Side-chain changes in a minibinder against a YcfA family protein from Micavibrio aeruginosavorus

The binder covers a mostly helical surface on a YcfA family protein from Micavibrio aeruginosavorus. One part is a largely nonpolar strip along the target's C-terminal helix, and the other is a more polar patch where an earlier helix ends beside a loop. The structures and the effects on binding described here come from a prediction model and are plausible estimates, with none of them measured.

Target sequence: MPTLKHNDMVDILTHDGWKCVGQTGSHEQFKHDAKPNVVTVTNHGPKDIPCGTVRSILKTAGLDNVLKQLQHGASIKQLSKQMAKEMRAHLA

Starting sequence of the 77-residue binder: SIVEKLRELLDSHTPFEAHMMLVATPDWLAKKVLPKLSKEERRQFKEAIKDYGRRNKGYEKLFGDFADELMEKFENQ

The predicted pose of the binder on its target:
Amino acid sequence: MPTLKHNDMVDILTHDGWKCVGQTGSHEQFKHDAKPNVVTVTNHGPKDIPCGTVRSILKTAGLDNVLKQLQHGASIKQLSKQMAKEMRAHLA
Amino acid sequence: SIVEKLRELLDSHTPFEAHMMLVATPDWLAKKVLPKLSKEERRQFKEAIKDYGRRNKGYEKLFGDFADELMEKFENQ
């Protein structure tokens, strides 16, 4: 599984519609309009997020499909590029 | 039609993937796709995106906001 940093996790959450609604120290809280959970992401600066923490956050956010993509070695940048290419090919 | 192709493409993807496709291509959609459509087809294009959000619980605002922003981007260029 590729390593993720704080900004990578925030990007994943915001792509799914999660919004930061609060912060206590380094702990950032995210809420989704229709999902009941509050997802807390701790900002450790430039350090990698432990793989167990990545798994826990993504499962709590209901993003098991994203977790599977990461476990198969895809990066979020690669996925975004693939998605853009697919859009352009289908609507060209 | 382009609107039919959009609906098929979104429906074959999860909301995360569908949203990523959209937000990865806003400039291309506004500059290369929407100008080729009639006014009615652009209305239908916007509605196709909003319909996808309504059909996927929890995503109505996410896709609605993108649809509104895309049309605003098109109108302001």

In the starting model, the binder's first two helices lie against target Met83, Ala84, Met87 and Leu91. The beginning of binder helix 2 meets target His15 and Asp16, while binder helix 4 and the loop before it reach target Asp16, Gly17, His32 and Lys35. Each round makes one change to the parent sequence, meaning the best design so far, and is judged against it.

Round 1 introduces Leu62Pro in binder helix 4, and the result is inferior by the score. The leucine rests against target Gly17, whereas the proline keeps no stable contact. Glycine leaves its backbone exposed for a larger side chain to cover, and losing that cover may explain the decline. Proline also lacks an amide hydrogen and could disturb the helix.

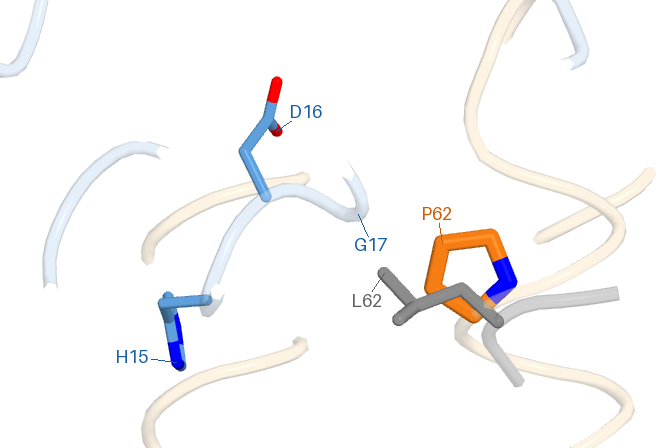
Leu62Pro near target His15, Asp16 and Gly17, with the old side chain in gray, the new one in orange and target residues in blue. Here and below, any dashes link polar atoms that lie close in one sampled model; the discussion ignores those that don't recur across predictions.

In round 2, Phe16Arg in helix 2 scores as far inferior to the parent sequence. The phenylalanine sits among target Ile12, His15, Asp16 and Val66, and with arginine the model can no longer place the binder with confidence. A likely reason is that this partly nonpolar pocket suits an aromatic ring and makes a charge costly to bury, even with an aspartate nearby.

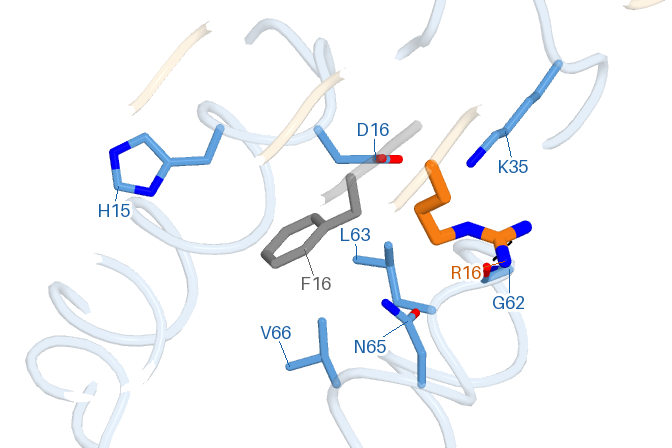
Phe16Arg with target residues including His15, Asp16, Leu63 and Val66.

Leu6Phe, in helix 1, leaves the score about level in round 3. The leucine touches target Leu91, and the phenylalanine reaches both Leu91 and Met87, with binder Leu29 also meeting that methionine. The added nonpolar contact brings no evident benefit, and the leucine stays.

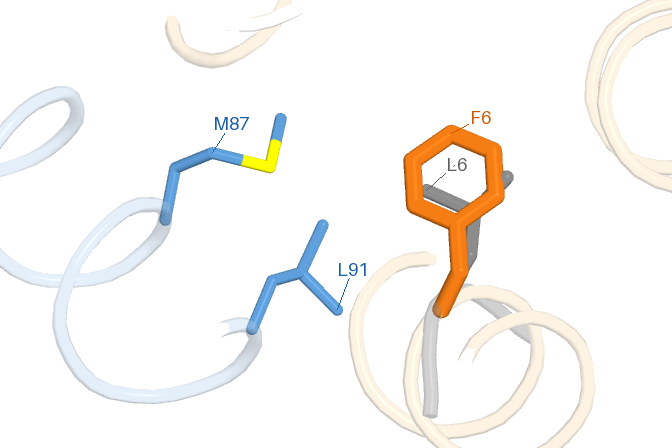
Leu6Phe beside target Met87 and Leu91.

Round 4 tests Tyr59Asn in the loop before helix 4, which proves inferior by the score. The tyrosine forms hydrogen bonds to target Asp16 and Lys35 and lies against Asp16 and His32. Asparagine holds none of these contacts, presumably because it is too short to span the gap. A new contact between binder Leu29 and target Met87 does not make up the difference.

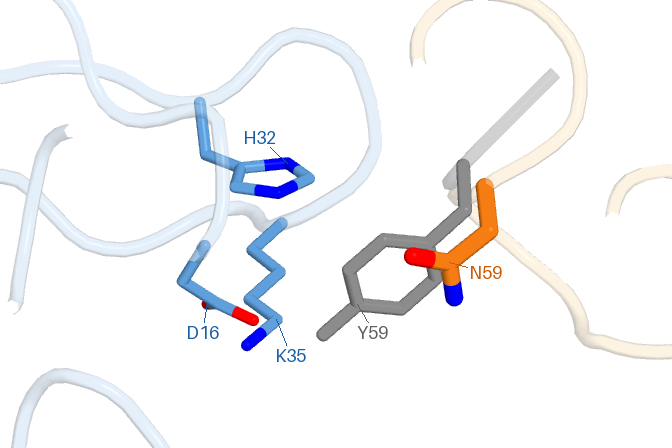
Tyr59Asn with target Asp16, His32 and Lys35.

With Lys61Thr in helix 4, round 5 scores much the same as the parent sequence. The binder lysine lies near the like charge of target Lys19, and threonine removes that pairing without forming a lasting contact. Any repulsion between these flexible side chains is probably weak. The change is not kept.

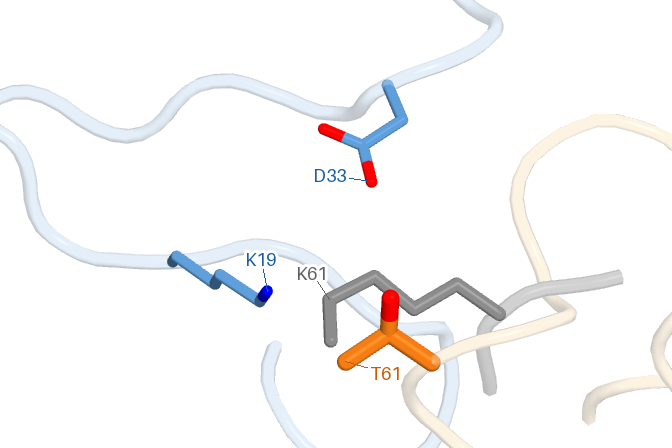
Lys61Thr near target Lys19 and Asp33.

Round 6 places Gly58Leu in the loop before helix 4, and the design is superior by the score. Glycine only grazes target His32 and Ala34, while leucine settles against Ala34 and Lys35. The alanine methyl group and the hydrocarbon stem of the lysine plausibly offer a nonpolar surface that glycine leaves unused. Elsewhere, binder His13 gains contact with target Met83, binder Glu17 forms a hydrogen bond to target Gln69, and binder Lys61 meets target Asp33. This design becomes the parent sequence.

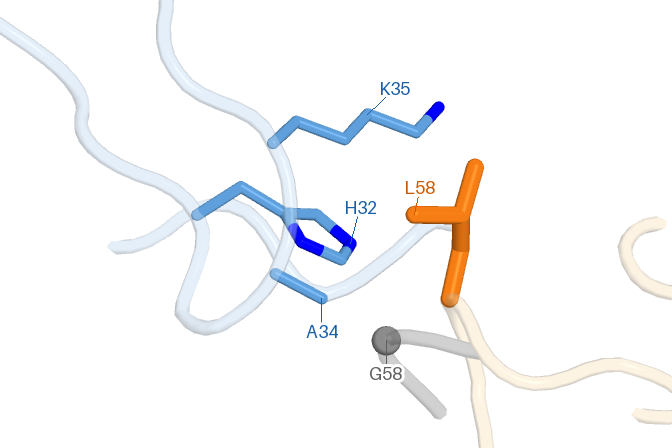
Gly58Leu with target His32, Ala34 and Lys35.

At the adjacent loop position, Tyr59Leu is far inferior by the score in round 7. The tyrosine's hydrogen bonds to target Asp16 and Lys35 disappear, and leucine only brushes Asp16 and His32. Binder Lys61 also loses target Asp33, although binder Met21 gains target Met87. Taken with the asparagine result, this suggests that the site needs both the reach of the ring and its polar tip.

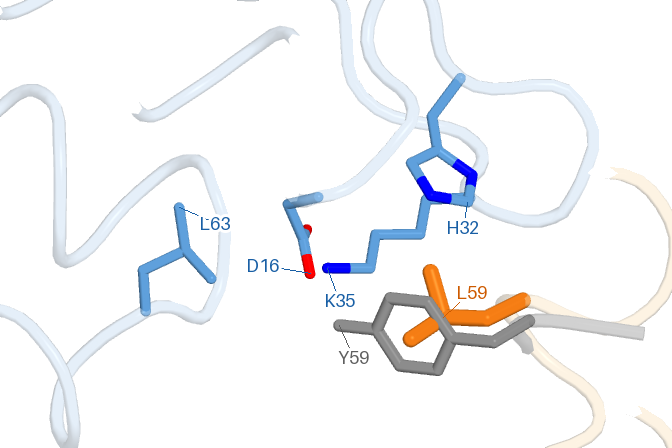
Tyr59Leu with target Asp16, His32, Lys35 and Leu63.

Round 8 makes the change Leu62Ile in helix 4, and the score marks it as far inferior. Both isomers lie against target Gly17, so the contacts do not explain the loss. Isoleucine branches next to the backbone and may fit this helical position less well.

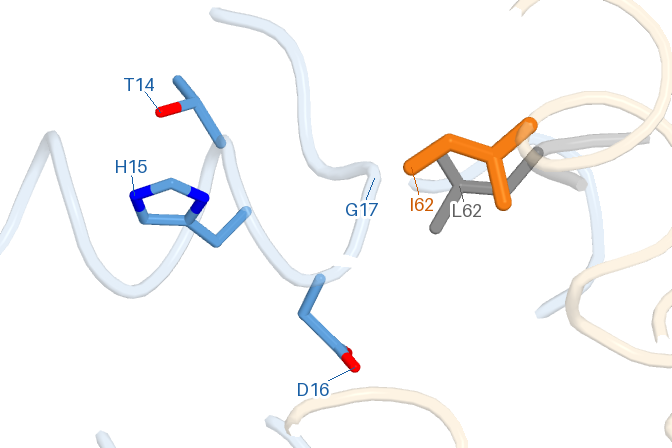
Leu62Ile beside target Thr14, His15, Asp16 and Gly17.

His19Gln in helix 2 gives a far inferior score in round 9. The binder histidine touches target His15 and forms a hydrogen bond to its backbone. Glutamine keeps the touch but loses the bond, while binder Met21 gains contact with target Met87. A backbone partner has little freedom to adjust, so the bond may depend on the particular geometry of the histidine ring.

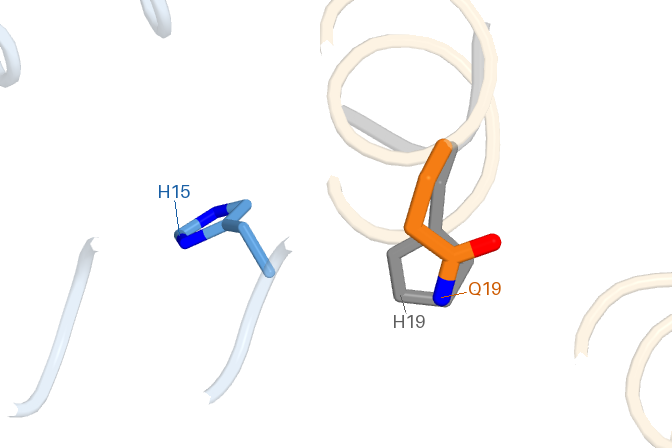
His19Gln next to target His15.

In round 10, Leu6Trp in helix 1 is inferior to the parent sequence by the score. Like phenylalanine, tryptophan adds target Met87 to the existing contact with Leu91. Binder Leu9 and Met21 gain contacts with target Glu86 and Met87, respectively, but binder Leu22 loses Met87 and binder Glu17 loses its hydrogen bond to target Gln69. Since phenylalanine is tolerated in the earlier parent sequence, the larger indole may be crowding its neighbors.

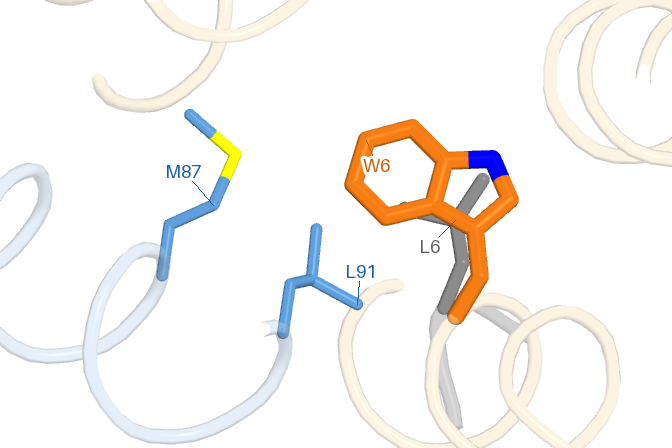
Leu6Trp beside target Met87 and Leu91.

Round 11 brings Leu22Tyr to helix 2, with a far inferior score. Leucine fits against target Met87, which the tyrosine hardly reaches. New contacts from binder Phe16 to target Leu79 and from binder Met21 to target Met87 do not compensate. The longer, rigid ring and its hydroxyl probably fit poorly in a space suited to an aliphatic side chain.

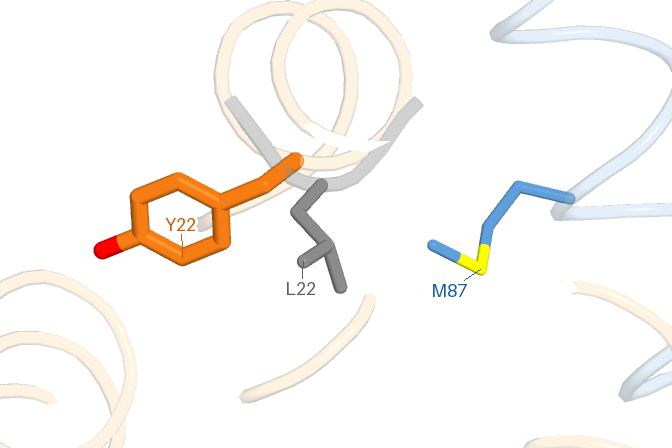
Leu22Tyr next to target Met87.

Leu62Tyr in helix 4 comes out far inferior by the score in round 12. Tyrosine retains the leucine's contact with target Gly17 and adds a hydrogen bond to its backbone. However, binder Tyr59 loses its bond to target Lys35, and binder Lys61 parts from target Asp33, so the ring may unsettle the neighboring contacts. With proline and isoleucine also inferior, the position appears to favor the specific shape of leucine.

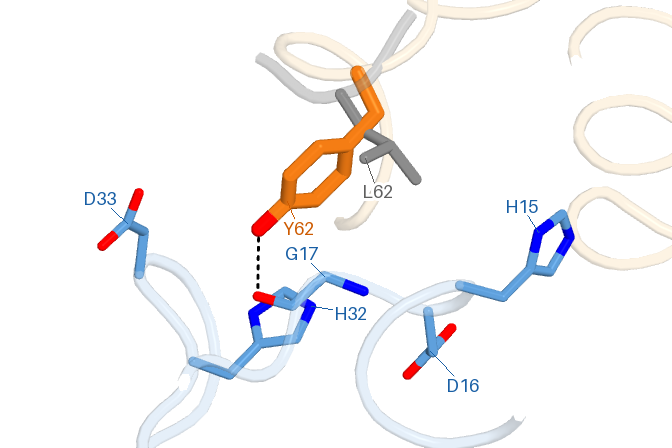
Leu62Tyr with target His15, Asp16, Gly17, His32 and Asp33.

Round 13 tries Ala24Val in helix 2 and yields an inferior score. Either residue contacts target Ala84, and the contacts offer no clear cause. Valine may be too bulky where the two helices approach closely, and it is also less favorable than alanine within a helix.

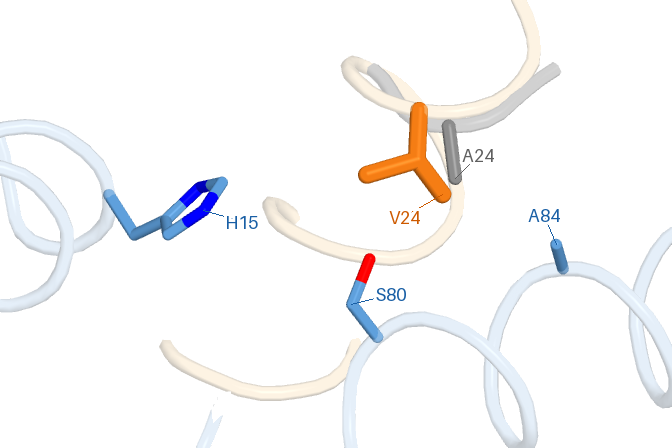
Ala24Val with target His15, Ser80 and Ala84.

In round 14, the loop change Leu58Phe yields a superior score. Phenylalanine lies against the same target residues as leucine, Ala34 and Lys35, and binder Phe16 gains contact with target Leu79. The progression from glycine to leucine to phenylalanine suggests that a broader nonpolar face covers this target loop more effectively. Phe58 is carried forward in the new parent sequence.

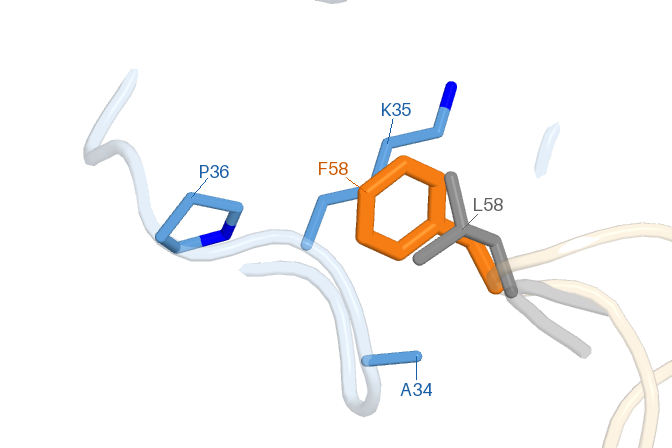
Leu58Phe with target Ala34, Lys35 and Pro36.

Round 15 puts Leu9Tyr in helix 1, and by the score the design is far inferior. Leucine contacts target Met87 and His90, and tyrosine extends this to Glu86. At the same time, binder Leu6 loses target Leu91, and binder His13 loses both its contact with target Met83 and its hydrogen bond to Glu86. The larger ring seems to gain its own contact by displacing those on either side.

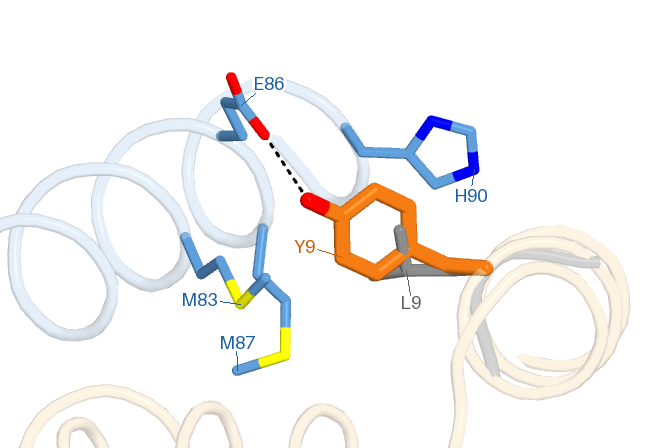
Leu9Tyr with target Met83, Glu86, Met87 and His90.

Ala24Ser in helix 2 makes no appreciable difference to the score in round 16. Alanine sits against target Ala84, while serine only skims Ser80, Met83 and Ala84. Set beside the valine result, this suggests that small size matters more here than the contact itself. Alanine is retained.

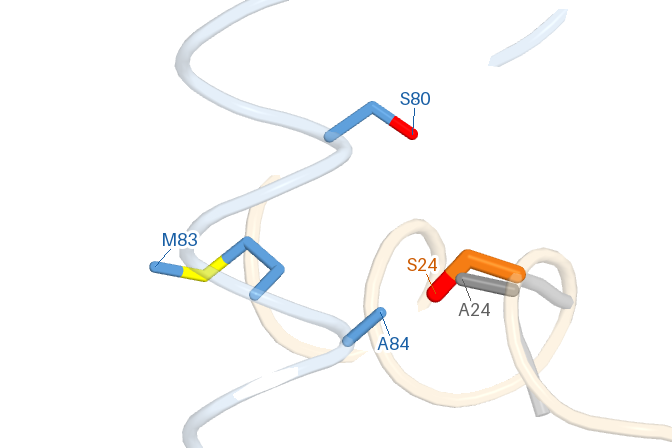
Ala24Ser with target Ser80, Met83 and Ala84.

For round 17 the change is Met21Arg in helix 2, which is far inferior by the score. Arginine preserves the contact with target Met83 and adds a salt bridge to target Glu86. Binder Lys5 also gains a hydrogen bond to the backbone of target Ala92, and binder Glu17 presses against target Gln69. Yet binder His13 loses its hold on target Met83 and Glu86, and binder Leu6 loses target Leu91, the same losses seen with Leu9Tyr. Arginine may compete with the histidine for Glu86 while bringing charge into a nonpolar area.

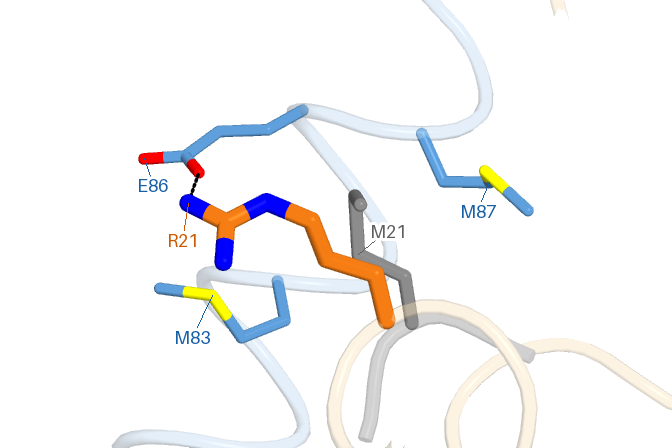
Met21Arg with target Met83, Glu86 and Met87.

Round 18 introduces His13Gln in the loop between helices 1 and 2, and its score is inferior. Histidine lies against target Met83 and forms a hydrogen bond to Glu86, whereas glutamine makes only marginal contact with either. Binder Phe16 also loses target Leu79. The compact ring probably supplies a flat surface and a well-aimed polar group that a flexible amide does not reproduce.

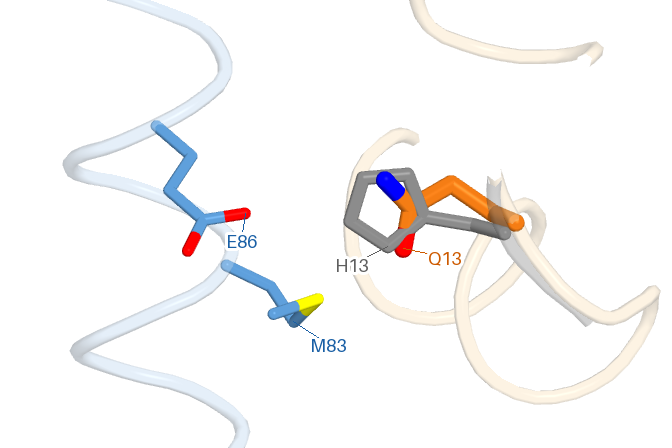
His13Gln beside target Met83 and Glu86.

In round 19, Glu17Met in helix 2 scores on a par with the parent sequence. Glutamate forms a hydrogen bond to target Gln69 and touches Met83. Methionine gives up the bond, keeps Met83 and adds target Leu79, which binder Phe16 no longer contacts. The gains and losses may roughly cancel, and the change is not adopted.

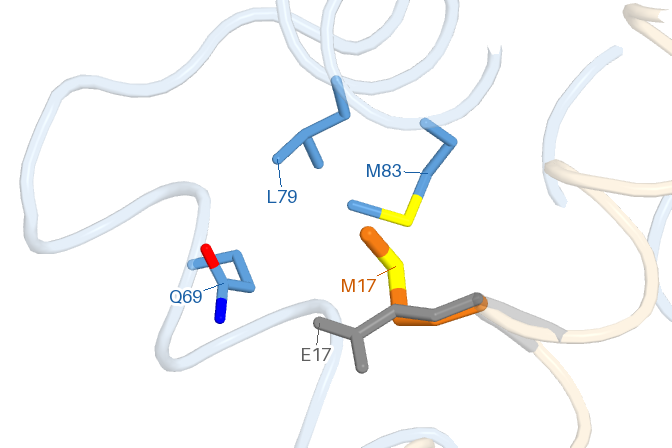
Glu17Met with target Gln69, Leu79 and Met83.

The best design overall is the one from round 14, which differs from the start only by Gly58Phe, reached by way of leucine. It is far superior to the starting design by the score, and its interface is predicted with confidence.

Final binder sequence: SIVEKLRELLDSHTPFEAHMMLVATPDWLAKKVLPKLSKEERRQFKEAIKDYGRRNKFYEKLFGDFADELMEKFENQ

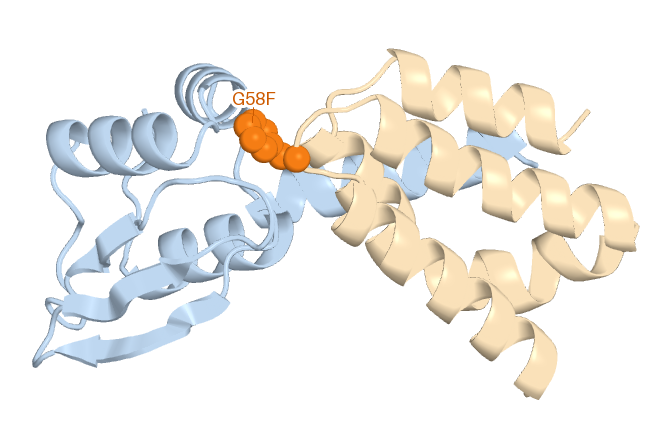
The final complex, with the target in pale blue, the binder in pale orange and the side chain introduced by Gly58Phe as orange spheres.

The predictions favor a binder that covers the target's C-terminal helix with closely fitted nonpolar side chains. Binder Leu6, Leu9, Met21 and Leu22 serve this purpose against target Met83, Met87, His90 and Leu91, with a small residue, alanine or serine, at binder position 24 opposite target Ala84. Binder Met20, Thr25, Trp28 and Phe45 also line this surface in the model, although no round tests them. Binder Phe16 occupies the pocket around target Ile12 and Val66, binder Leu62 covers target Gly17, and a large nonpolar residue at binder position 58, phenylalanine being the best tried, covers target Ala34 and Lys35.

The favored polar contacts come from rings: binder His13 to target Glu86, binder His19 to the backbone of target His15, and binder Tyr59 to target Asp16 and Lys35. Binder positions 17 and 61 appear more permissive, each on the evidence of one substitution. The predictions argue against replacing those rings with the amide or aliphatic residues tried, and against arginine at binder position 16 or 21, tyrosine at 9 or 22, tryptophan at 6, valine at 24, and proline, isoleucine or tyrosine at 62. Predicted binding improves where a new side chain covers unused target surface while the existing hydrogen bonds and close fit remain intact.